# A nanobody against an anti-sigma factor antagonist, side chain by side chain

A valine on one helix of the target, an anti-sigma factor antagonist from Actinomycetota, meets the starting nanobody in two ways: its side chain nestles among hydrophobic residues, and its backbone takes part in a hydrogen bond. All structures and effects described here come from computational prediction, and none has been confirmed by experiment.

Target sequence: MPLTTTSTSTADSVVITLVGDLDAAGAPILADDVERALQRDVKRLVLDLNELNYLSSAGLRQLVYAQQKMNDDVQIVLVGANTRVAQTIRLVGFDQSVVMTDQLPE

Starting nanobody: QVQLVESGGGLVQPGGSLRLSCAASGFIIDFFGMIWVRQAPGKGPEWIAYISMDGEIYRDDSTKGRFTISRDNAKNTLYLQMTSLKPEDTALYYCARVLNPGFKRLYRGPGTQVTVSS

Co-folded model of the target and the binder:
């Protein structure tokens, strides 16, 4: 499934909802969304993965790249990763750089 | 478990060369920025060379191009090639995975000692 995204802002956060597959085709889409979010001087970037079916190597590289472009006081929260997506994140070791949770922050 | 284990240090004469290795386990180095840092006795840590996840290389001016960072993704191993070594290069050298921009948070190994002395 091609990746689609939507973005909403809260007080100090941006929430990007990902639907479909984050792969090589989806990576530039997410890159653009993150770049726009970082222009807002946010404290937290939330990626809602509840509707994300698949995460490829290329998609994961984009997540790591996004984290490395942020100010050191910006927190990345990954919400609702399914079992396979979470396994991919942990296999690479990216879970050490982010917060993983089942519920969106209030 | 994330581990980094450095090797290849030792005693070398001025003008000599060494190649340091950093074997990683528990994560895939190709996905992250990796850095070599040194710390001489009584001094703070000094970053030396950085390789980004895209393979772009950045070197600190203090080594004036004498040190080259590289990686072998198939072996999950980071390298530092050091040439034209000087006594002021004597330090504990360690590799690290960069956790934040600006190198403020690092996941590092225990290091390998390099001693340059005649």
């Amino acid at each position: 499934m091609p990746l689609t995204t939507t973005s909403t802002s809260t007080a100090d956060s941006v929430v990007i909802t990902l639907v479909g597959d984050l792969d090589a085709a989806g990576a530039p889409i997410l890159a653009d969304d993150v770049e726009r979010a970082l222009q807002r001087d946010v404290k937290r970037l939330v990626l809602d993965l509840n509707e994300l079916n698949y995460l490829s190597s290329a998609g994961l590289r984009q997540l790591v790249y996004a984290q490395q472009k942020m100010n050191d006081d910006v927190q990345i929260v990954l919400v609702g990763a399914n079992t396979r997506v979470a396994q991919t994140i942990r296999l690479v070791g990216f879970d050490q750089s982010v917060v993983m949770t089942d519920q969106l922050p209030e | 478990q994330v581990q980094l284990v450095e090797s290849g240090g030792g005693l070398v004469q001025p003008g000599g060369s060494l190649r340091l290795s950093c074997a990683a386990s528990g994560f895939i180095i190709d996905f992250f920025g990796m850095i070599w840092v040194r710390q001489a006795p009584g001094k703070g840590p000094e970053w030396i060379a950085y390789i980004s996840m895209d393979g772009e290389i950045y070197r600190d001016d203090s080594t004036k191009g004498r040190f080259t960072i590289s990686r072998d993704n198939a072996k999950n191993t980071l390298y530092l090639q050091m040439t034209s070594l000087k006594p002021e290069d004597t330090a504990l050298y360690y590799c690290a995975r960069v956790l934040n921009p600006g190198f403020k948070r690092l996941y590092r190994g225990p290091g390998t000692q390099v001693t340059v002395s005649s």

Residues are numbered sequentially along each chain, without an antibody numbering scheme. The valine is target V92, and the binder's CDR1 gathers I28, F31 and F32 around it. In CDR2, M53 lies against target R61, V64 and Y65, while CDR3 reaches target Q67, Q68, D72 and S97. Each design is built on the best one so far, called the template, and compared with it.

## CDR1 and the patch around target V92

D30T/F32Y, a pair of CDR1 substitutions, scores far below the starting template. Binder D30 forms a salt bridge and a backbone hydrogen bond with target R61, and F32 rests on target V64, V92, G93 and F94. Threonine gives up the charge, while tyrosine brings a hydroxyl to a greasy patch. Either could be costly, but the variant has no reliably predicted placement to inspect.

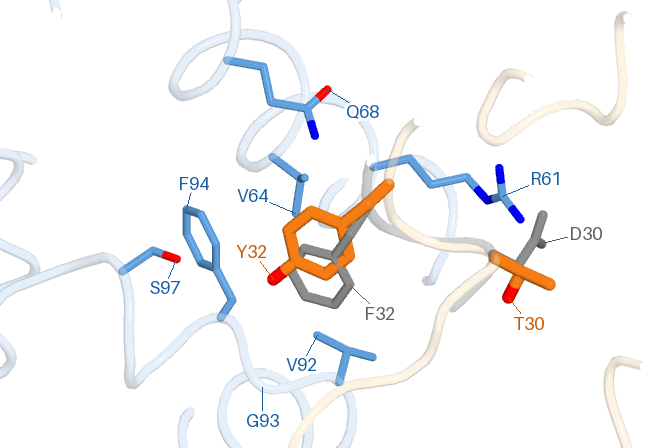
Binder F32Y and D30T near target R61, V64, V92 and F94, with old side chains gray, new ones orange and target residues blue. In every panel, a dashed line is a polar contact in that particular model; the text goes by what most predictions agree on, which may be fewer bonds.

I28K/R97S is predicted to weaken binding. In CDR1, I28 touches target V92 and pairs with its backbone; in CDR3, R97 hydrogen-bonds to target S97 and the backbone of G93. The new complex is uncertain. A charge beside the valine may be unwelcome, and serine is probably too short to replace arginine.

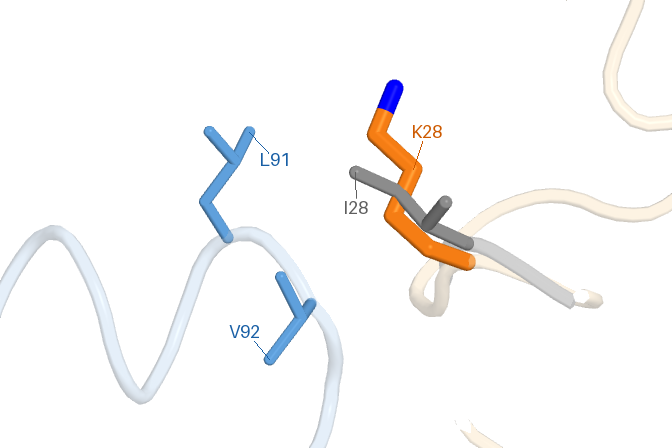
Binder I28K beside target L91 and V92.

With F31L alone, the nanobody is predicted to bind far more weakly. The ring of binder F31 lies against target L60, R61 and V92. Leucine is also hydrophobic, yet this design cannot be placed with confidence, suggesting that the ring's size or flat shape matters.

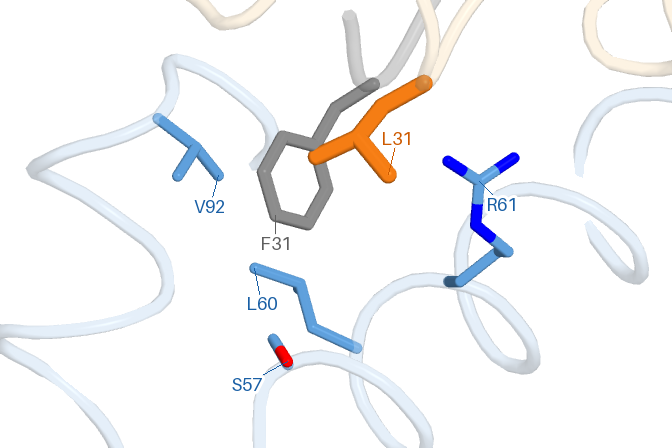
Binder F31L among target S57, L60, R61 and V92.

## CDR3 along target Q68 and S97

S52N/P101L scores far above the template. Binder position 52, in CDR2, has no consistent target contact before or after. In CDR3, L101 keeps proline's contact with target Q68 and adds a hydrogen bond between their backbones, plausibly because leucine has the amide hydrogen that proline lacks.

Elsewhere, binder I28 reaches target L91, binder Y107 bonds to the backbone of target Q96, and binder L99 trades its backbone bond to target Q67 for contact with S97. The two substitutions are not tested apart, and both pass into the new template.

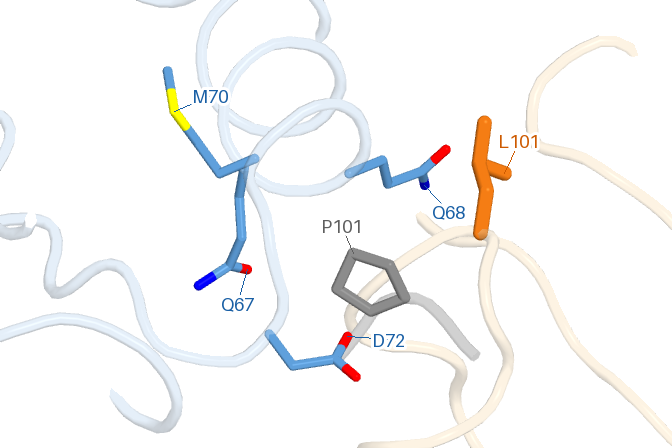
Binder P101L near target Q67, Q68, M70 and D72.

The G26I/L99T design is predicted to bind more weakly. In CDR1, G26 only grazes target G93, and isoleucine brushes more of the surface without settling on it. In CDR3, threonine turns leucine's packing against target S97 into glancing contact. Binder Q3 gains a hydrogen bond to target Q96, but binder V2 and L101 lose their packing on target Q96 and Q68, respectively, which may outweigh it.

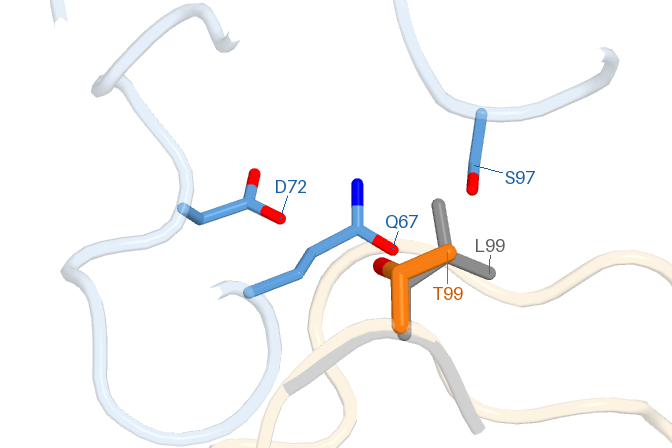
Binder L99T with target Q67, D72 and S97.

## The target stretch from L91 to S97

Substituting I28L/F32L in CDR1 gives a score far below the template's. Binder I28 now covers target L91 and V92, and F32 covers target V64, V92 and F94. With leucine at both positions, no dependable arrangement emerges. Hydrophobicity is preserved, so shape is the likelier problem, at one position or both.

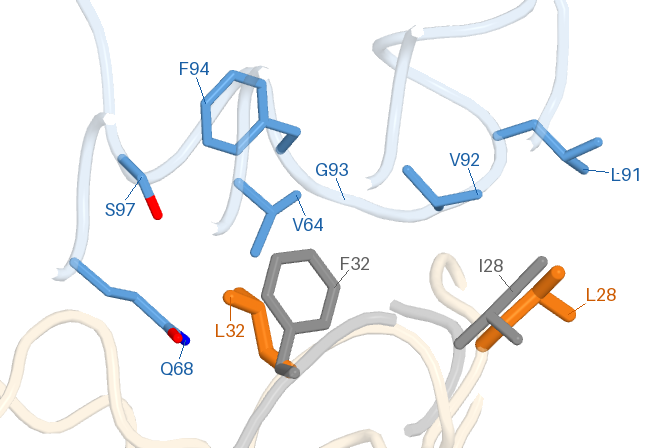
Binder F32L and I28L around target V64, L91, V92 and F94.

D54G/R97I is predicted to weaken binding greatly. In the template, CDR2's D54 hydrogen-bonds to target Y65, while binder R97 still bonds to target G93 and S97. Neither replacement can make side-chain hydrogen bonds, which may be why the docking becomes uncertain.

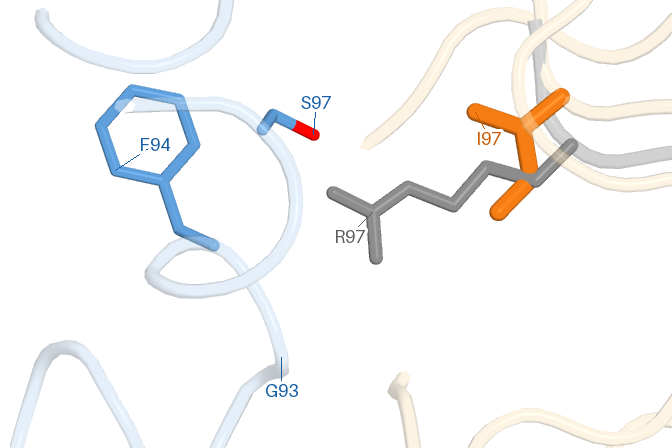
Binder R97I facing target G93, F94 and S97.

## The target helix bearing R61, Y65 and Q68

M53L, in CDR2, is predicted to strengthen binding. Leucine sits on the same target residues as methionine: R61, V64 and Y65. Nearby, binder N52 gains a hydrogen bond to target Q68, while binder D54 loses its bond to target Y65. The branched, less flexible side chain may seat the loop more snugly on the helix. L53 joins the template.

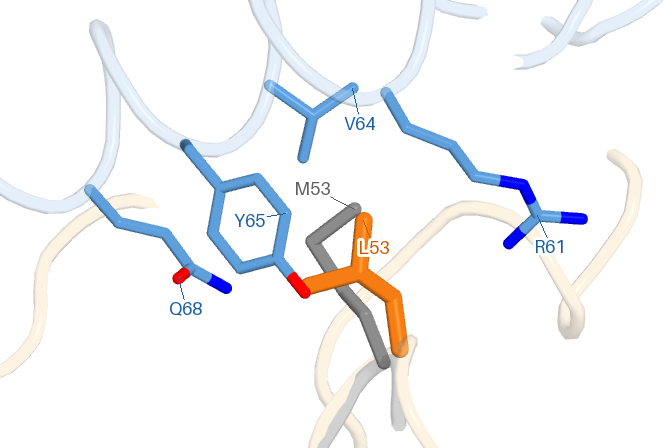
Binder M53L against target R61, V64, Y65 and Q68.

The CDR3 substitution L101I scores below this template. Leucine both packs against target Q68 and bonds to its backbone, whereas isoleucine only skims it. Binder N52 also loses its bond to Q68, although binder N100 gains contact there and D54 regains target Y65. Branching next to the backbone may hinder a close approach.

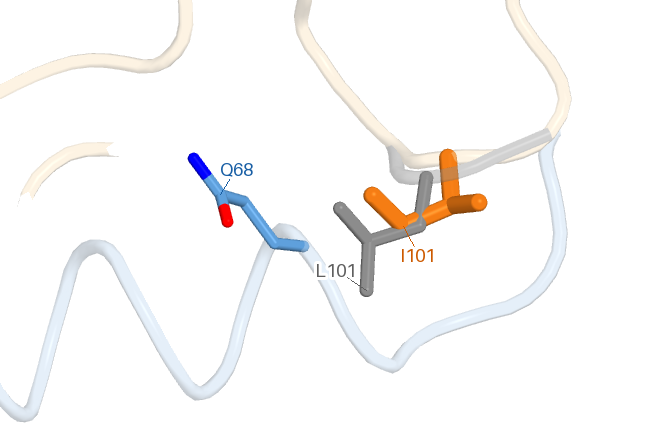
Binder L101I next to target Q68.

A design carrying R97S/N100Y, both in CDR3, is predicted to bind much more weakly. It removes the arginine that bonds to target G93 and S97, and puts a bulky ring where binder N100 leans on target D72. Its position on the target is unresolved. Every design lacking R97 falls behind, which suggests that the arginine matters, though each carries a second substitution.

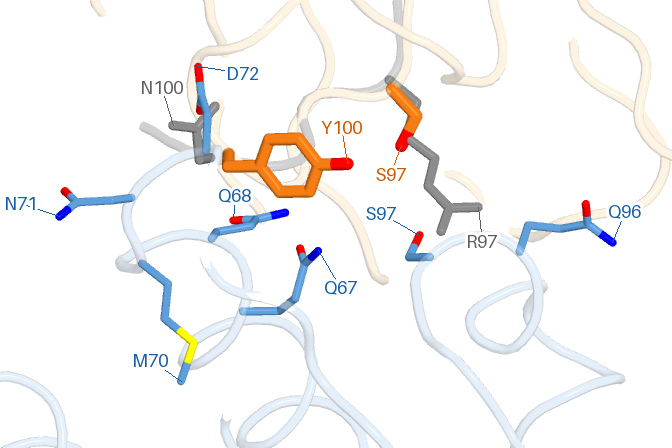
Binder N100Y and R97S with target Q67, D72, Q96 and S97.

Back in CDR1, F31R scores far below the template. Phenylalanine here contacts target S57, L60, R61 and V92. Arginine would bring a positive charge close to target R61, though the variant yields no trustworthy complex. Since neutral leucine also fares badly, loss of the aromatic ring is the simpler explanation.

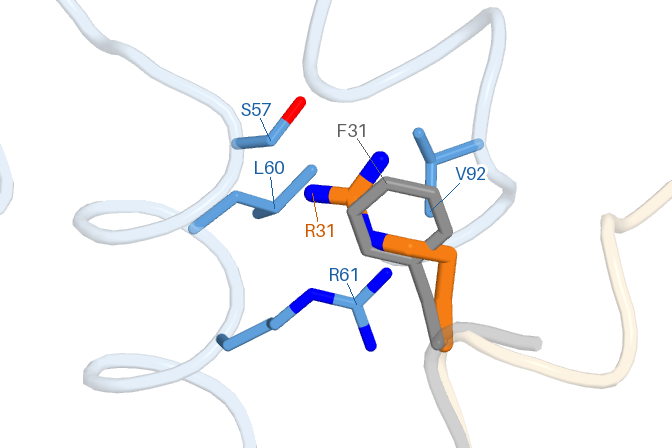
Binder F31R, laid onto the earlier design's pose, among target S57, L60, R61 and V92.

L53F is predicted to weaken binding sharply. The ring keeps CDR2 in touch with target R61 and Y65 but loses V64, and binder L99 comes away from target S97. Methionine and leucine both reach V64, so this spot seems to suit an aliphatic chain better than a broad, rigid ring.

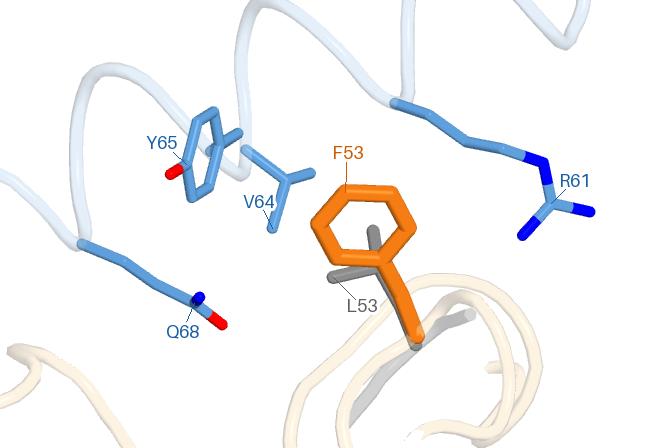
Binder L53F beside target R61, V64, Y65 and Q68.

With L101T in CDR3, the design scores below the template. Leucine's packing and backbone bond at target Q68 give way to a faint touch. Threonine is polar and isoleucine is not, but both branch at the beta carbon, so their similar behavior points to shape.

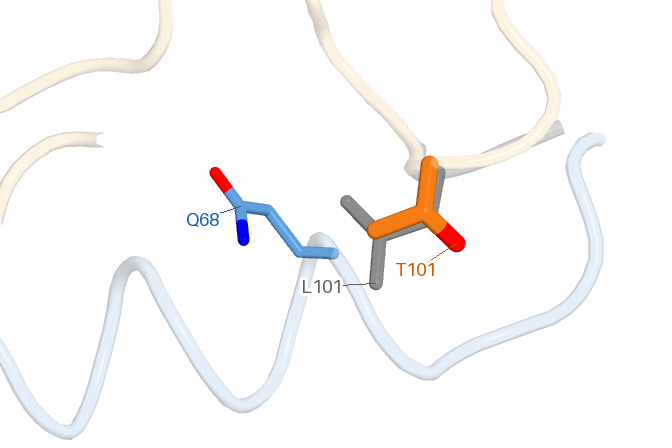
Binder L101T alongside target Q68.

L53E/K104Y is predicted to bind far more weakly. Binder E53 keeps contact with target Y65, makes a backbone hydrogen bond with R61 and bonds to Q68, but gives up leucine's packing on R61 and V64. In CDR3, Y104 retains lysine's contact with target D72 and adds a hydrogen bond. Binder N52 loses target Q68, and binder L99 loses target S97. The polar gains apparently cannot repay these losses, though neither substitution is isolated.

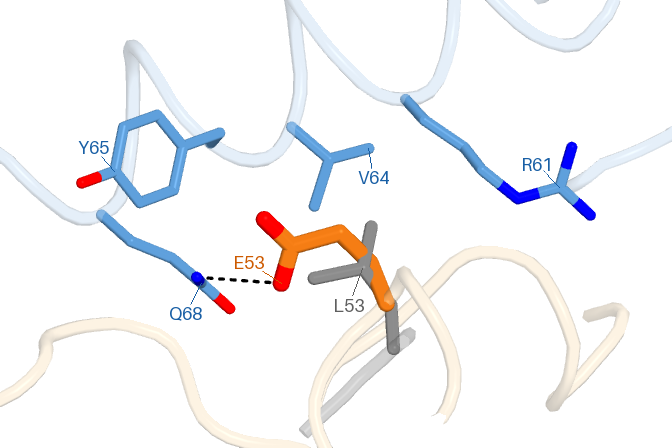
Binder L53E near target R61, V64, Y65 and Q68.

## From target Q67 into the D72 loop

N52H/L99Y scores about level with the template. Binder position 52 exchanges its hydrogen bond to target Q68 for packing on Y65. Binder Y99 keeps leucine's contact with target S97 and adds packing and a backbone hydrogen bond at Q67, while binder Y107 slips off S97. Gains and losses may cancel, and the template stays as it is.

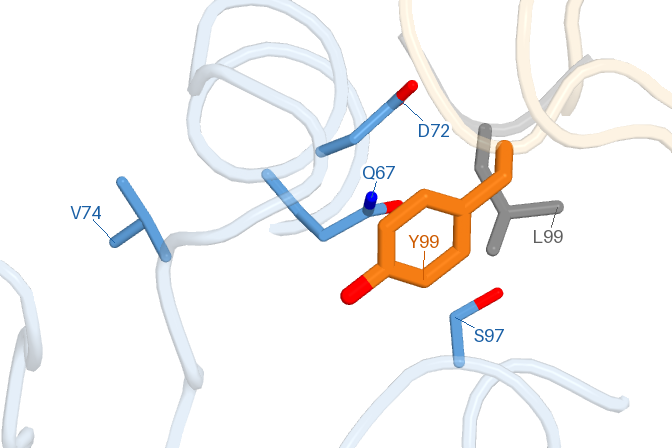
Binder L99Y with target Q67, D72, V74 and S97.

The E56T/G102N design is predicted to bind more tightly. CDR2 position 56 has no persistent target contact in either form. In CDR3, G102 has none either, but asparagine hydrogen-bonds to target D72, and binder N100 gains bonds to the backbones of target Q67 and M70. Better anchoring of CDR3 is a plausible cause, although removing the charge at 56 could contribute. Both substitutions enter the template.

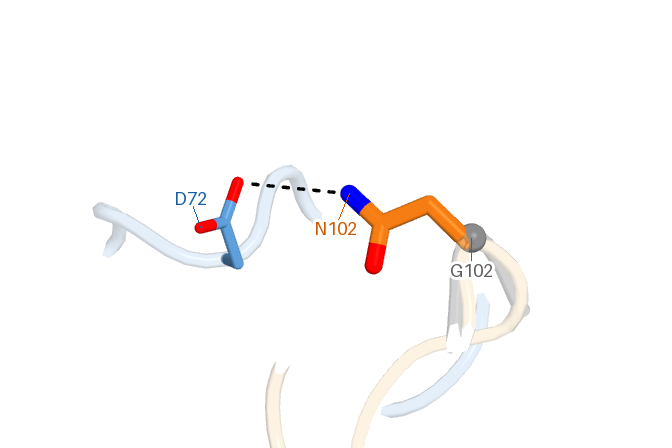
Binder G102N beside target D72.

G33S, in CDR1, scores far below the template. Glycine hardly reaches target Q68, whereas serine bonds to it through both backbone and side chain. However, binder Y50 and N52 lose their own bonds to Q68, and at target Q67 binder N100 loses a bond as L99 gains one. Serine seems to displace a more favorable network.

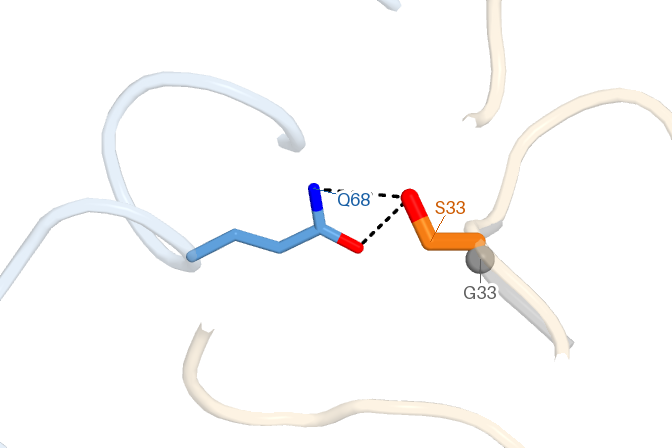
Binder G33S next to target Q68.

Together, I28G/N100R are predicted to weaken binding greatly. Binder R100 keeps asparagine's bonds to the target backbone, extends them to N71 and V74, and rests on Q67 and M70 instead of D72. Its CDR3 neighbors rearrange: L99 moves from target S97 to Q67, and K104 and R105 stop packing on target D72, though R105 bonds to its backbone. In CDR1, G28 keeps the backbone bond to target V92 but has no side chain to cover L91 and V92. Lost packing in either loop may outweigh the added hydrogen bonds.

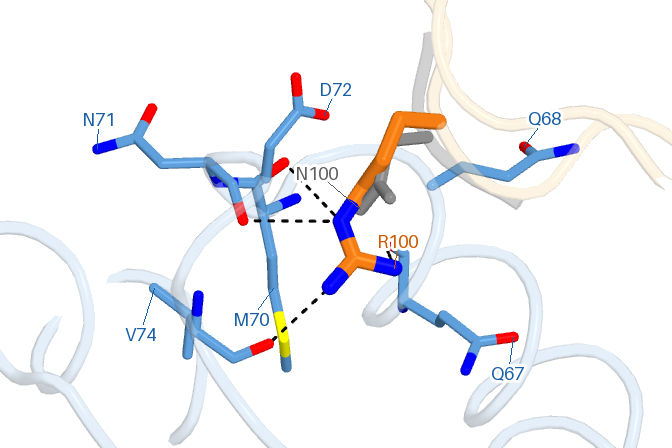
Binder N100R among target Q67, M70, N71, D72 and V74.

## The interface as a whole

The best design carries S52N/M53L/E56T/P101L/G102N. It scores far above the starting nanobody, and its interface is predicted with confidence.

Final sequence: QVQLVESGGGLVQPGGSLRLSCAASGFIIDFFGMIWVRQAPGKGPEWIAYINLDGTIYRDDSTKGRFTISRDNAKNTLYLQMTSLKPEDTALYYCARVLNLNFKRLYRGPGTQVTVSS

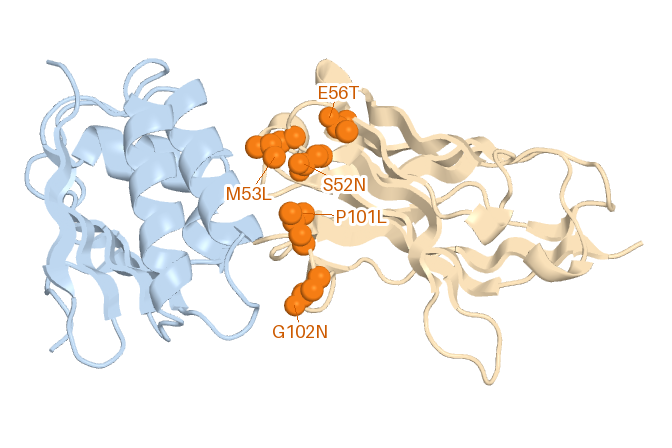
The whole final complex, with the target pale blue, the binder pale orange and side chains that differ from the start as orange spheres.

The predictions favor a binder that covers the patch around target V92 with closely fitted hydrophobic side chains: I28, F31 and F32. The case for the F31 ring is the most direct, since it is changed alone. Binder D30, paired with target R61, and binder R97, reaching target G93 and S97, also look worth keeping, though like I28 and F32 they are only changed alongside another position.

Along the target helix from R61 to Q68, the predictions prefer leucine at binder positions 53 and 101, the first reaching target V64 and the second lying backbone to backbone with Q68. Polar side chains complete the modelled interface, with binder Y50 and N52 at target Q68, N100 at the backbones of target Q67 and M70, and N102 at target D72.

They disfavor leucine or arginine at binder position 31, phenylalanine and possibly a charge at 53, beta-branched residues at 101, and even a small serine in place of G33. On this surface, extra hydrogen bonds are not expected to help when they come at the cost of hydrophobic packing or the network around target Q68.